The target was the lysozyme inhibitor LprI-like N-terminal domain-containing protein from Pseudomonas.

Target sequence: MRHLALLLLGLCMAISAAESEDPCQQGSAMAANLCHGPAWQAAEDELQRSYDRLLSHFKEYEPELVVELRDAQRSWIRQREQSCSLYARSRVQGSPWTGFWAAQCMAEQARARAAWLKTMLEDEL

Starting minibinder: VSASAADFSSPKFYRAMIAMIRLVKNNAGRDDDAVEEELRRLLSDFSDEEASFLMEMVRSLRS

Computed backbone of the complex, before any changes:
Amino acid sequence: MRHLALLLLGLCMAISAAESEDPCQQGSAMAANLCHGPAWQAAEDELQRSYDRLLSHFKEYEPELVVELRDAQRSWIRQREQSCSLYARSRVQGSPWTGFWAAQCMAEQARARAAWLKTMLEDEL
Amino acid sequence: VSASAADFSSPKFYRAMIAMIRLVKNNAGRDDDAVEEELRRLLSDFSDEEASFLMEMVRSLRS
């Protein structure tokens, strides 16, 4: 009776974990990239839009800041690339899964940068 | 030099994945020579292993 109850509890935990598994996490790094790719694209598009809006504002109203904004953005791009490579390699090395984790990191940092650029534009208005 | 090892975490590979996702999305439902040409350009810059992965990704996105 006690051993049967412990087996049932263990089975229930295994079933619950399997049922909660995201289909995007099934199989391969390819499947994960296909599943998350639209979110990565959306993050990069939002970053580009936020940057372009701020750049256009500086070109019109504060042209002396255009070079500084471009330089800051180029420096941030280099830093993101280094940080996300480090992050991804800390998770796993030498695999297509390293690429998945790098892309997740790149997209998350794109969202954060876009929010910061939007805040800067809102402060100018 | 053809001796380059695959680096799936490189910024270059990430940019290629984003470019391919945009390309397929923007040309959904079209038989498009521009898709094929742009894909060929993207793949020419990668090792055979990287290009095979990207090609499989494009096939999956188009299916």

All structures and binding outcomes here were computed, and none came from an assay.

## Step 1: F8→W

Predicted binding to the target after F8→W improved. In the binder's N-terminal loop, F8 had rested against target S95 and P96. W8 kept both and also reached G94 and T98, while binder S9 left target T98 and hydrogen-bonded to S85. The larger indole probably covered this stretch of the target more fully. The variant became the working design.

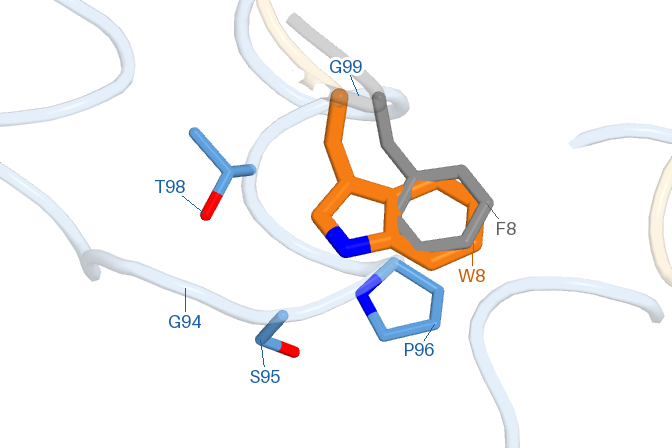
F8→W near target G94, S95, P96, T98 and G99, with the old side chain gray, the new one orange and target residues blue. Each close-up shows one of several predicted models, with close polar atoms joined by dashes; a bond that most other predictions lack is treated as absent in the text.

## Step 2: G29→D

The model indicated that G29→D left the interface about as strong as before. Neither glycine nor aspartate made lasting contact with the target from this binder loop, so the added charge presumably had no partner there. The mutation was not kept.

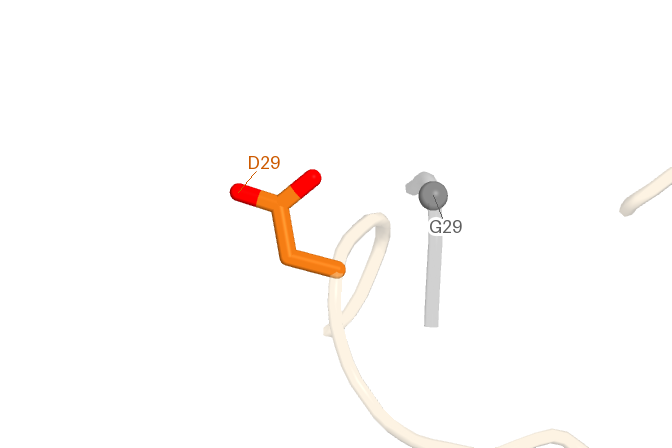
G29→D, with no target residue near enough to draw.

## Step 3: P11→L, F53→V, M57→Q

Together, P11→L, F53→V and M57→Q were predicted to be strongly affinity-reducing. Binder P11, in helix 1, had touched target E81. In helix 3, F53 had covered target M30 and P96, and M57 had also met M30. The variant could not be placed reliably on the target. Loss of hydrophobic cover around M30 was a plausible cause, but no single mutation could be blamed, and none was kept.

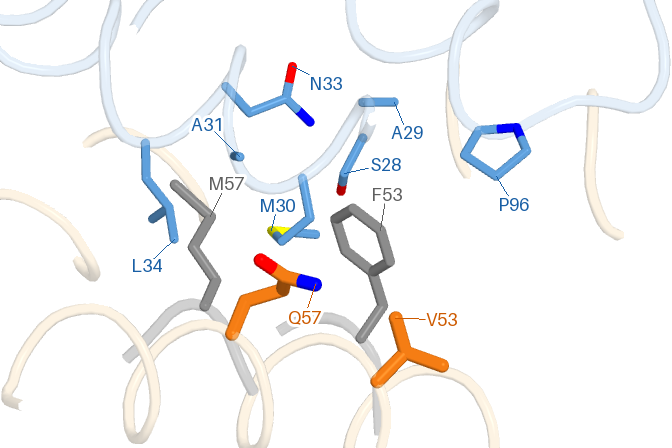
F53→V and M57→Q, with target residues including M30, N33, L34 and P96.

## Step 4: F13→Y

With F13→Y in place, the modelled binder fell far short of the working design. F13, in helix 1, had not consistently touched the target. Y13 hydrogen-bonded to target N33 and lay against G99, and binder M57 picked up target L34. These added contacts did not explain the drop, although burying a hydroxyl can cost more than its hydrogen bond returns. F13 stayed.

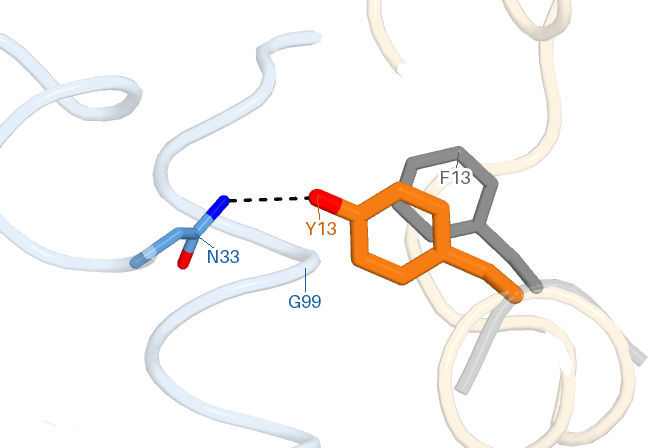
F13→Y beside target N33 and G99.

## Step 5: W8→F, E56→Q, V58→Y

The variant carrying W8→F, E56→Q and V58→Y was predicted to bind on a par with the working design. F8 retreated to target S95 and P96, and binder S9 traded its hydrogen bond with target S85 for contact with T98. In helix 3, Q56 met target M30 as E56 had, and position 58 stayed out of the interface. The contacts did not show why undoing step 1 cost so little, though the other mutations may have compensated. The working design kept W8 and took neither helix 3 change.

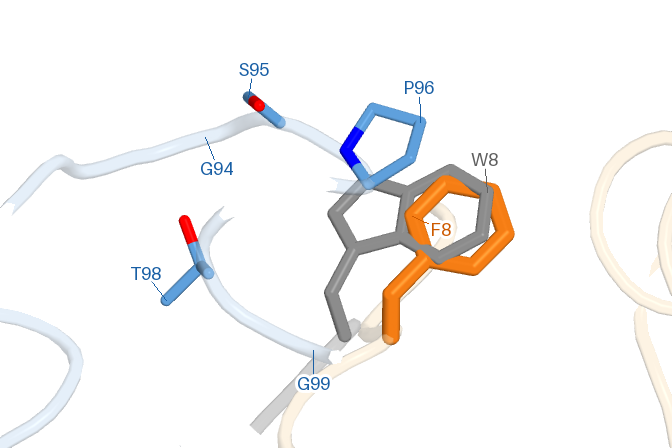
W8→F alongside target G94, S95, P96, T98 and G99.

## Step 6: I21→L, F53→W, E56→D

The I21→L, F53→W, E56→D variant was a much worse predicted binder than the working design. L21, in helix 1, retained target G37 and Q41. W53 added target N33 to M30 and P96, but the shorter D56 only grazed M30, and binder S9 sat less snugly against target S85. A poorer fit around M30 may have contributed, although the mutations' effects could not be separated. All were dropped.

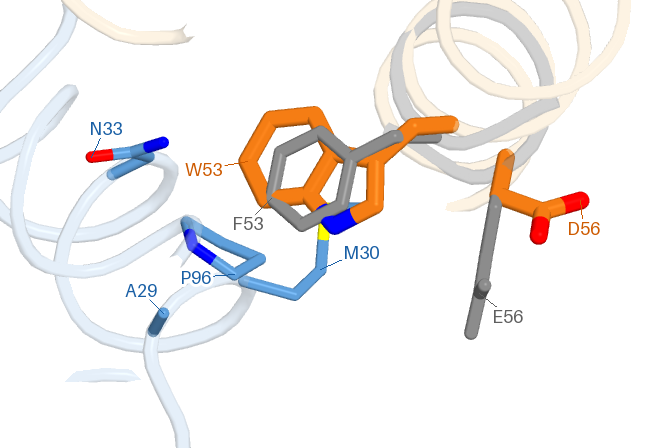
F53→W and E56→D near target A29, M30, N33 and P96.

## Step 7: W8→Y, Y14→F, K25→Q

After W8→Y, Y14→F and K25→Q, computed binding was reduced. Y8 held target S95, P96 and T98 but no longer reached G94. In helix 1, F14 remained against target E44, A103 and M106, without the hydroxyl that had bonded to E44. Q25 hydrogen-bonded to target Q41, which K25 had only brushed. That new bond apparently did not offset the other changes, and the set was not adopted.

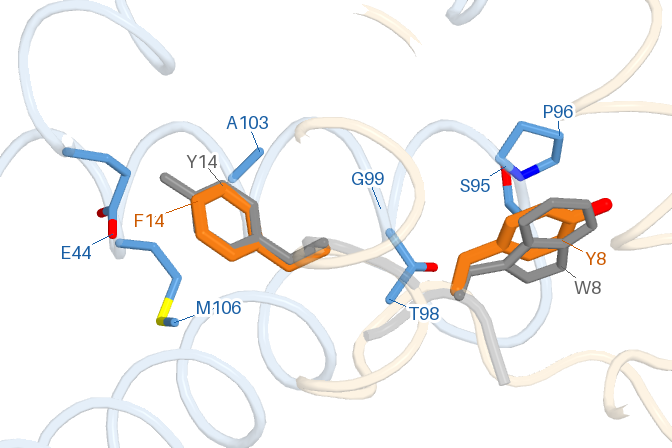
W8→Y and Y14→F, with target residues including E44, S95, P96, T98, A103 and M106.

## Step 8: F53→M

According to the model, F53→M greatly weakened the interface. The F53 ring had lain against target M30 and P96, and with methionine no dependable binding arrangement emerged. Since methionine is also hydrophobic, the site seemed to need something more, perhaps the flat, rigid shape of the phenyl ring. F53 was retained.

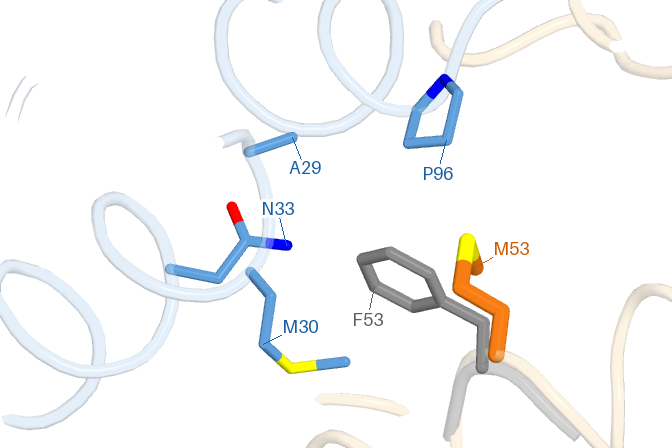
F53→M laid onto the working design's pose, near target A29, M30, N33 and P96.

## Step 9: Y14→L, K25→N, F53→L

The combination of Y14→L, K25→N and F53→L was computed to be sharply affinity-reducing. It removed the aromatic ring facing target E44, A103 and M106 as well as the one facing M30 and P96, while binder K25 had been only marginally involved at target Q41. The variant's position was too uncertain to assign new contacts. Losing the rings was the likeliest cause, with each one's share unknown. Nothing was carried forward.

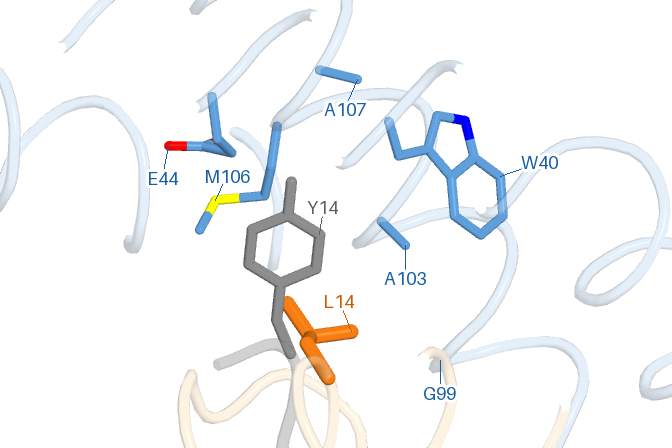
Y14→L among target W40, E44, G99, A103, M106 and A107.

## Step 10: Y14→N

With Y14→N, the binder was predicted to underperform the working design by a wide margin. The small, polar N14 lost target E44 and M106 and only skimmed G99, A102 and A103. Binder W8 also lost target T98 and binder I18 lost target W40, although binder M17 gained target G99. Removing the ring probably left a gap that unsettled the surrounding contacts. Y14 stayed.

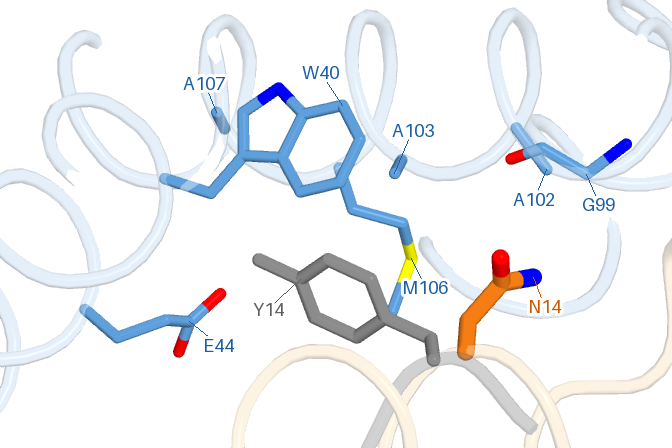
Y14→N, with target residues including W40, E44, G99, A102, A103 and M106.

## Step 11: Y14→F

Y14→F alone gave expected binding level with that of the working design. F14 preserved the contacts with target E44, A103 and M106 and lost only the hydrogen bond to E44. Set beside step 10, this suggested that the ring mattered much more than the hydroxyl. It also implied that Y14→F by itself did not account for the decline in step 7. The working design was unchanged.

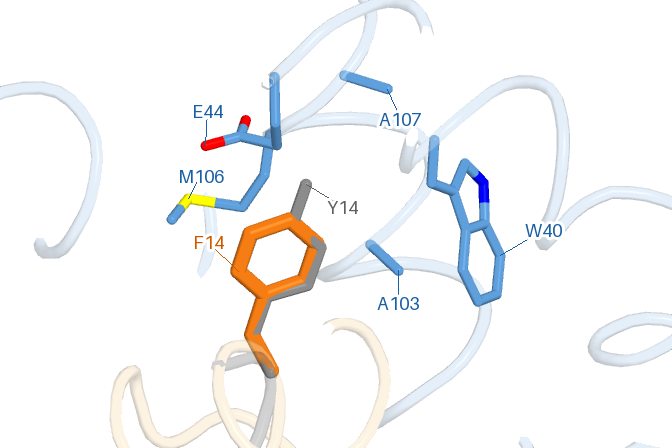
Y14→F near target W40, E44, A103, M106 and A107.

## Step 12: M17→L

The M17→L variant was about as good a predicted binder as the working design. M17, in helix 1, had leaned on target N33 and W40, whereas L17 made only glancing contact with these and A103. Meanwhile, binder F53 gained target A29 and N33, and binder M57 gained target L34. Closer contact along helix 3 may have balanced the looser fit at position 17. M17 was kept.

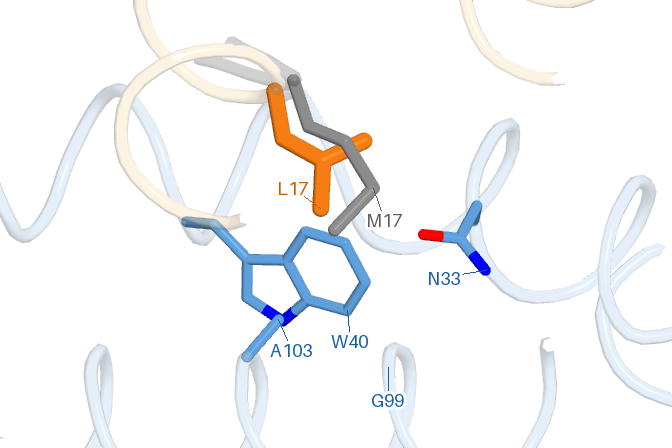
M17→L beside target N33, W40, G99 and A103.

## Step 13: F53→W

Modelled binding after F53→W alone was reduced. W53 still met target M30 and P96 and added A29, but binder W8 lost target G94, and binder S9 fitted less closely against target S85. The bulkier ring may have nudged the binder enough to disturb its N-terminal loop. The loss was milder than with methionine, consistent with a preference for an aromatic ring of phenylalanine's size. The mutation was dropped.

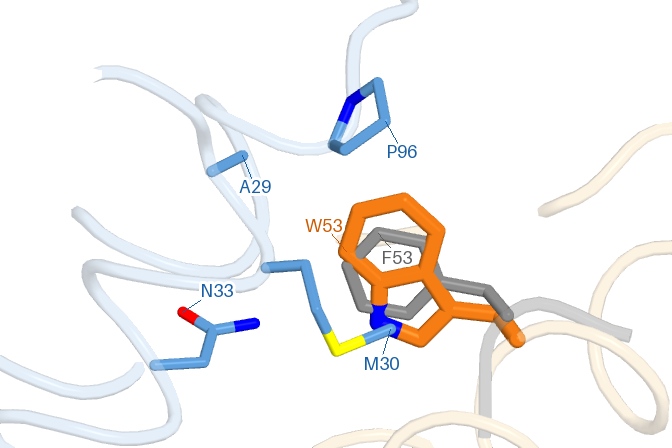
F53→W next to target A29, M30, N33 and P96.

## Step 14: R15→Y

In the model, R15→Y left the strength of the interface essentially intact. R15, in helix 1, had formed a salt bridge with target E81. Y15 hydrogen-bonded to the same glutamate and touched target M106, while binder F53 gained target A29. These contacts seemed to make up for the lost charge pair without bettering it, and R15 remained.

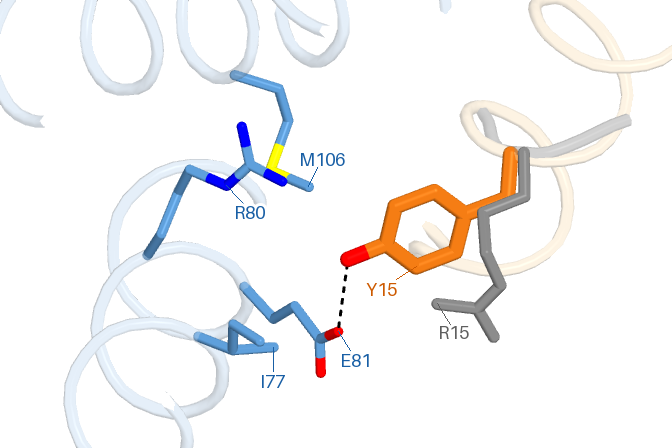
R15→Y near target I77, R80, E81 and M106.

## Step 15: S9→G, E38→M, M57→L

As a set, S9→G, E38→M and M57→L were predicted to be affinity-enhancing. S9 had touched target S85 and R89 and hydrogen-bonded to S85, whereas G9 bonded to both through its backbone. Binder D7 gained a salt bridge with target R89, and W8 gave up target T98 but formed a backbone-to-backbone hydrogen bond with G99. Binder Y14 left target E44 and bonded to the backbone of E81.

In helix 3, L57 kept target M30 and added L34, a suitable partner for a branched hydrophobic side chain. Position 38, in helix 2, remained outside the interface. Glycine's backbone freedom may have let the loop settle more closely, but no mutation was tested alone. All three entered the working design.

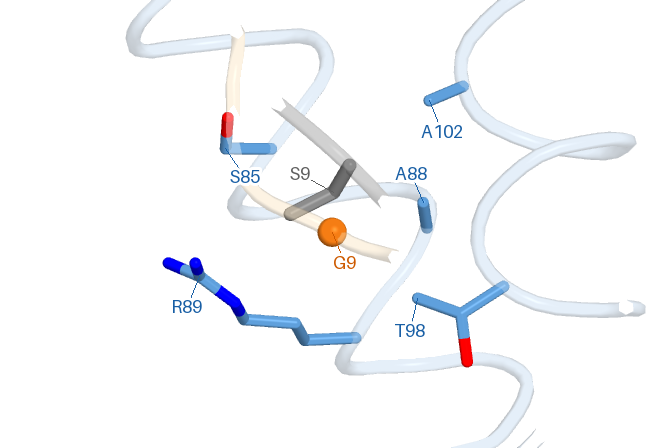
S9→G with target S85, A88, R89, T98 and A102.

## Step 16: P11→Y

With P11→Y in place, predicted binding trailed far behind the new working design. Y11 kept target E81 and added I77 and M106. Binder W8 regained target T98, and Y14 met target W40 and bonded to E44 again. However, the salt bridge from binder D7 to target R89 disappeared, as did the backbone bonds from binder W8 to target G99 and from binder G9 to target S85. The compact, rigid proline had probably helped position the loop, and it was retained.

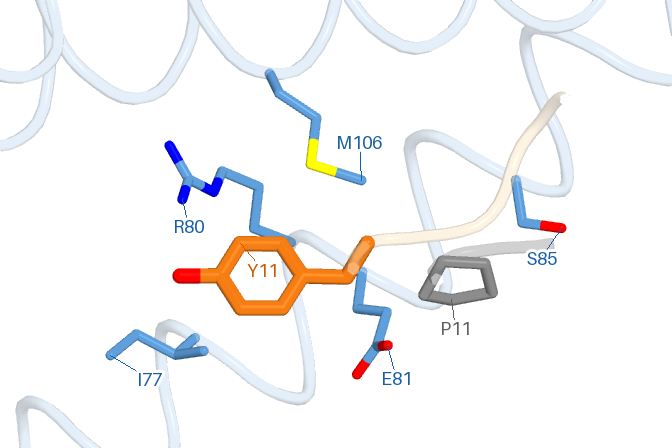
P11→Y near target I77, R80, E81, S85 and M106.

## Step 17: A3→D, A34→E, S60→D

The binder with A3→D, A34→E and S60→D was expected to bind about as tightly as the working design. Position 3 in its N-terminal loop and position 34 in helix 2 did not engage the target before or after. D60, in helix 3, lay against target L34 just as S60 had. The added carboxylates apparently found no charged partner on the target, and none was kept.

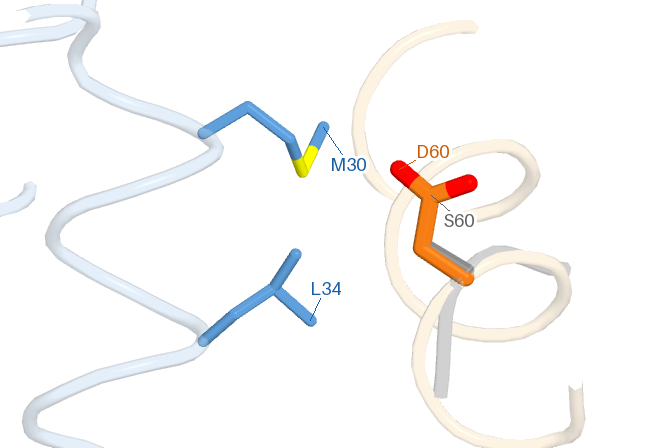
S60→D beside target M30 and L34.

## Step 18: A34→E

The variant with only A34→E was much the same predicted binder as the working design. Neither side chain had a persistent target contact, which agreed with step 17 and suggested that this helix 2 site had little bearing on binding. A34 stayed.

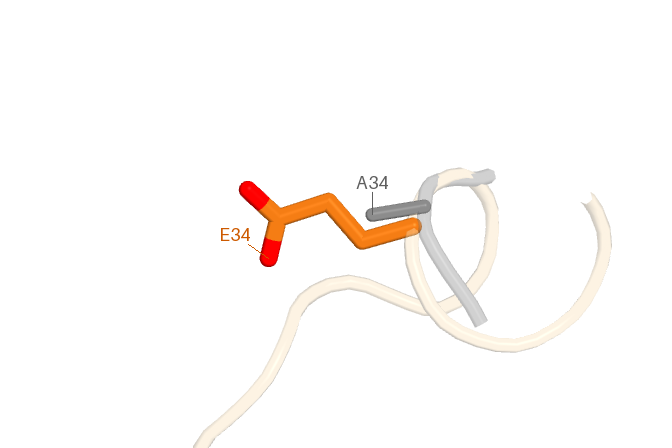
A34→E, with no target residue close enough to show.

## Step 19: Y14→D

Predicted binding after Y14→D was severely reduced. In the working design, Y14 had rested on target A102 and M106 and hydrogen-bonded to S85 and the backbone of E81. The aspartate variant had no well-defined placement on the target. A short, charged side chain probably could neither fill the ring's space nor suit its nonpolar neighbors. The mutation was not kept.

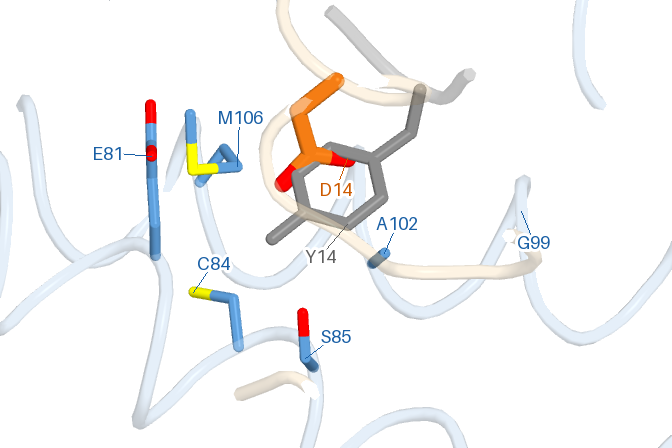
Y14→D laid onto the working design's pose, near target E81, C84, S85, G99, A102 and M106.

## The final design and what the predictions favored

The best design came from step 15 and carried F8→W, S9→G, E38→M and M57→L. It was predicted to bind better than the starting design, with a confidently modelled interface.

Final sequence: VSASAADWGSPKFYRAMIAMIRLVKNNAGRDDDAVEEMLRRLLSDFSDEEASFLMELVRSLRS

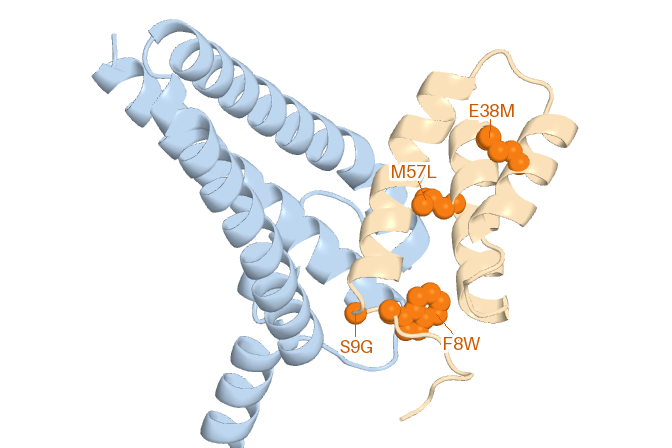
The whole final complex, with the target pale blue, the binder pale orange and side chains that differ from the start as orange spheres.

The predictions favored aromatic side chains at binder positions 8, 14 and 53. Tryptophan at 8 covered target G94, S95 and P96 and outdid phenylalanine when changed alone. Position 14 needed a ring against target M106, with tyrosine and phenylalanine comparable when tested before the step 15 changes. At 53, phenylalanine suited target M30 and P96 better than flexible methionine or larger tryptophan.

Around these rings, the favored design had G9 and P11, with the binder's loop backbone bonded to target S85, R89 and G99, and it placed the hydrophobic L57 and L61 against the target's M30 and L34 patch. The benefit of G9 and L57 was seen only jointly, along with M38. Binder M17, I18 and I21 supplied nonpolar contact along helix 1, while D7, R15 and R22 paired with target R89, E81 and D45, respectively. Leucine at 17 and tyrosine at 15 were tolerated.

The predictions argued against small polar or charged residues at 14, any tested replacement of F53, and tyrosine at 11 or 13, even though both tyrosines made new contacts. Acidic residues added away from the interface brought no predicted gain.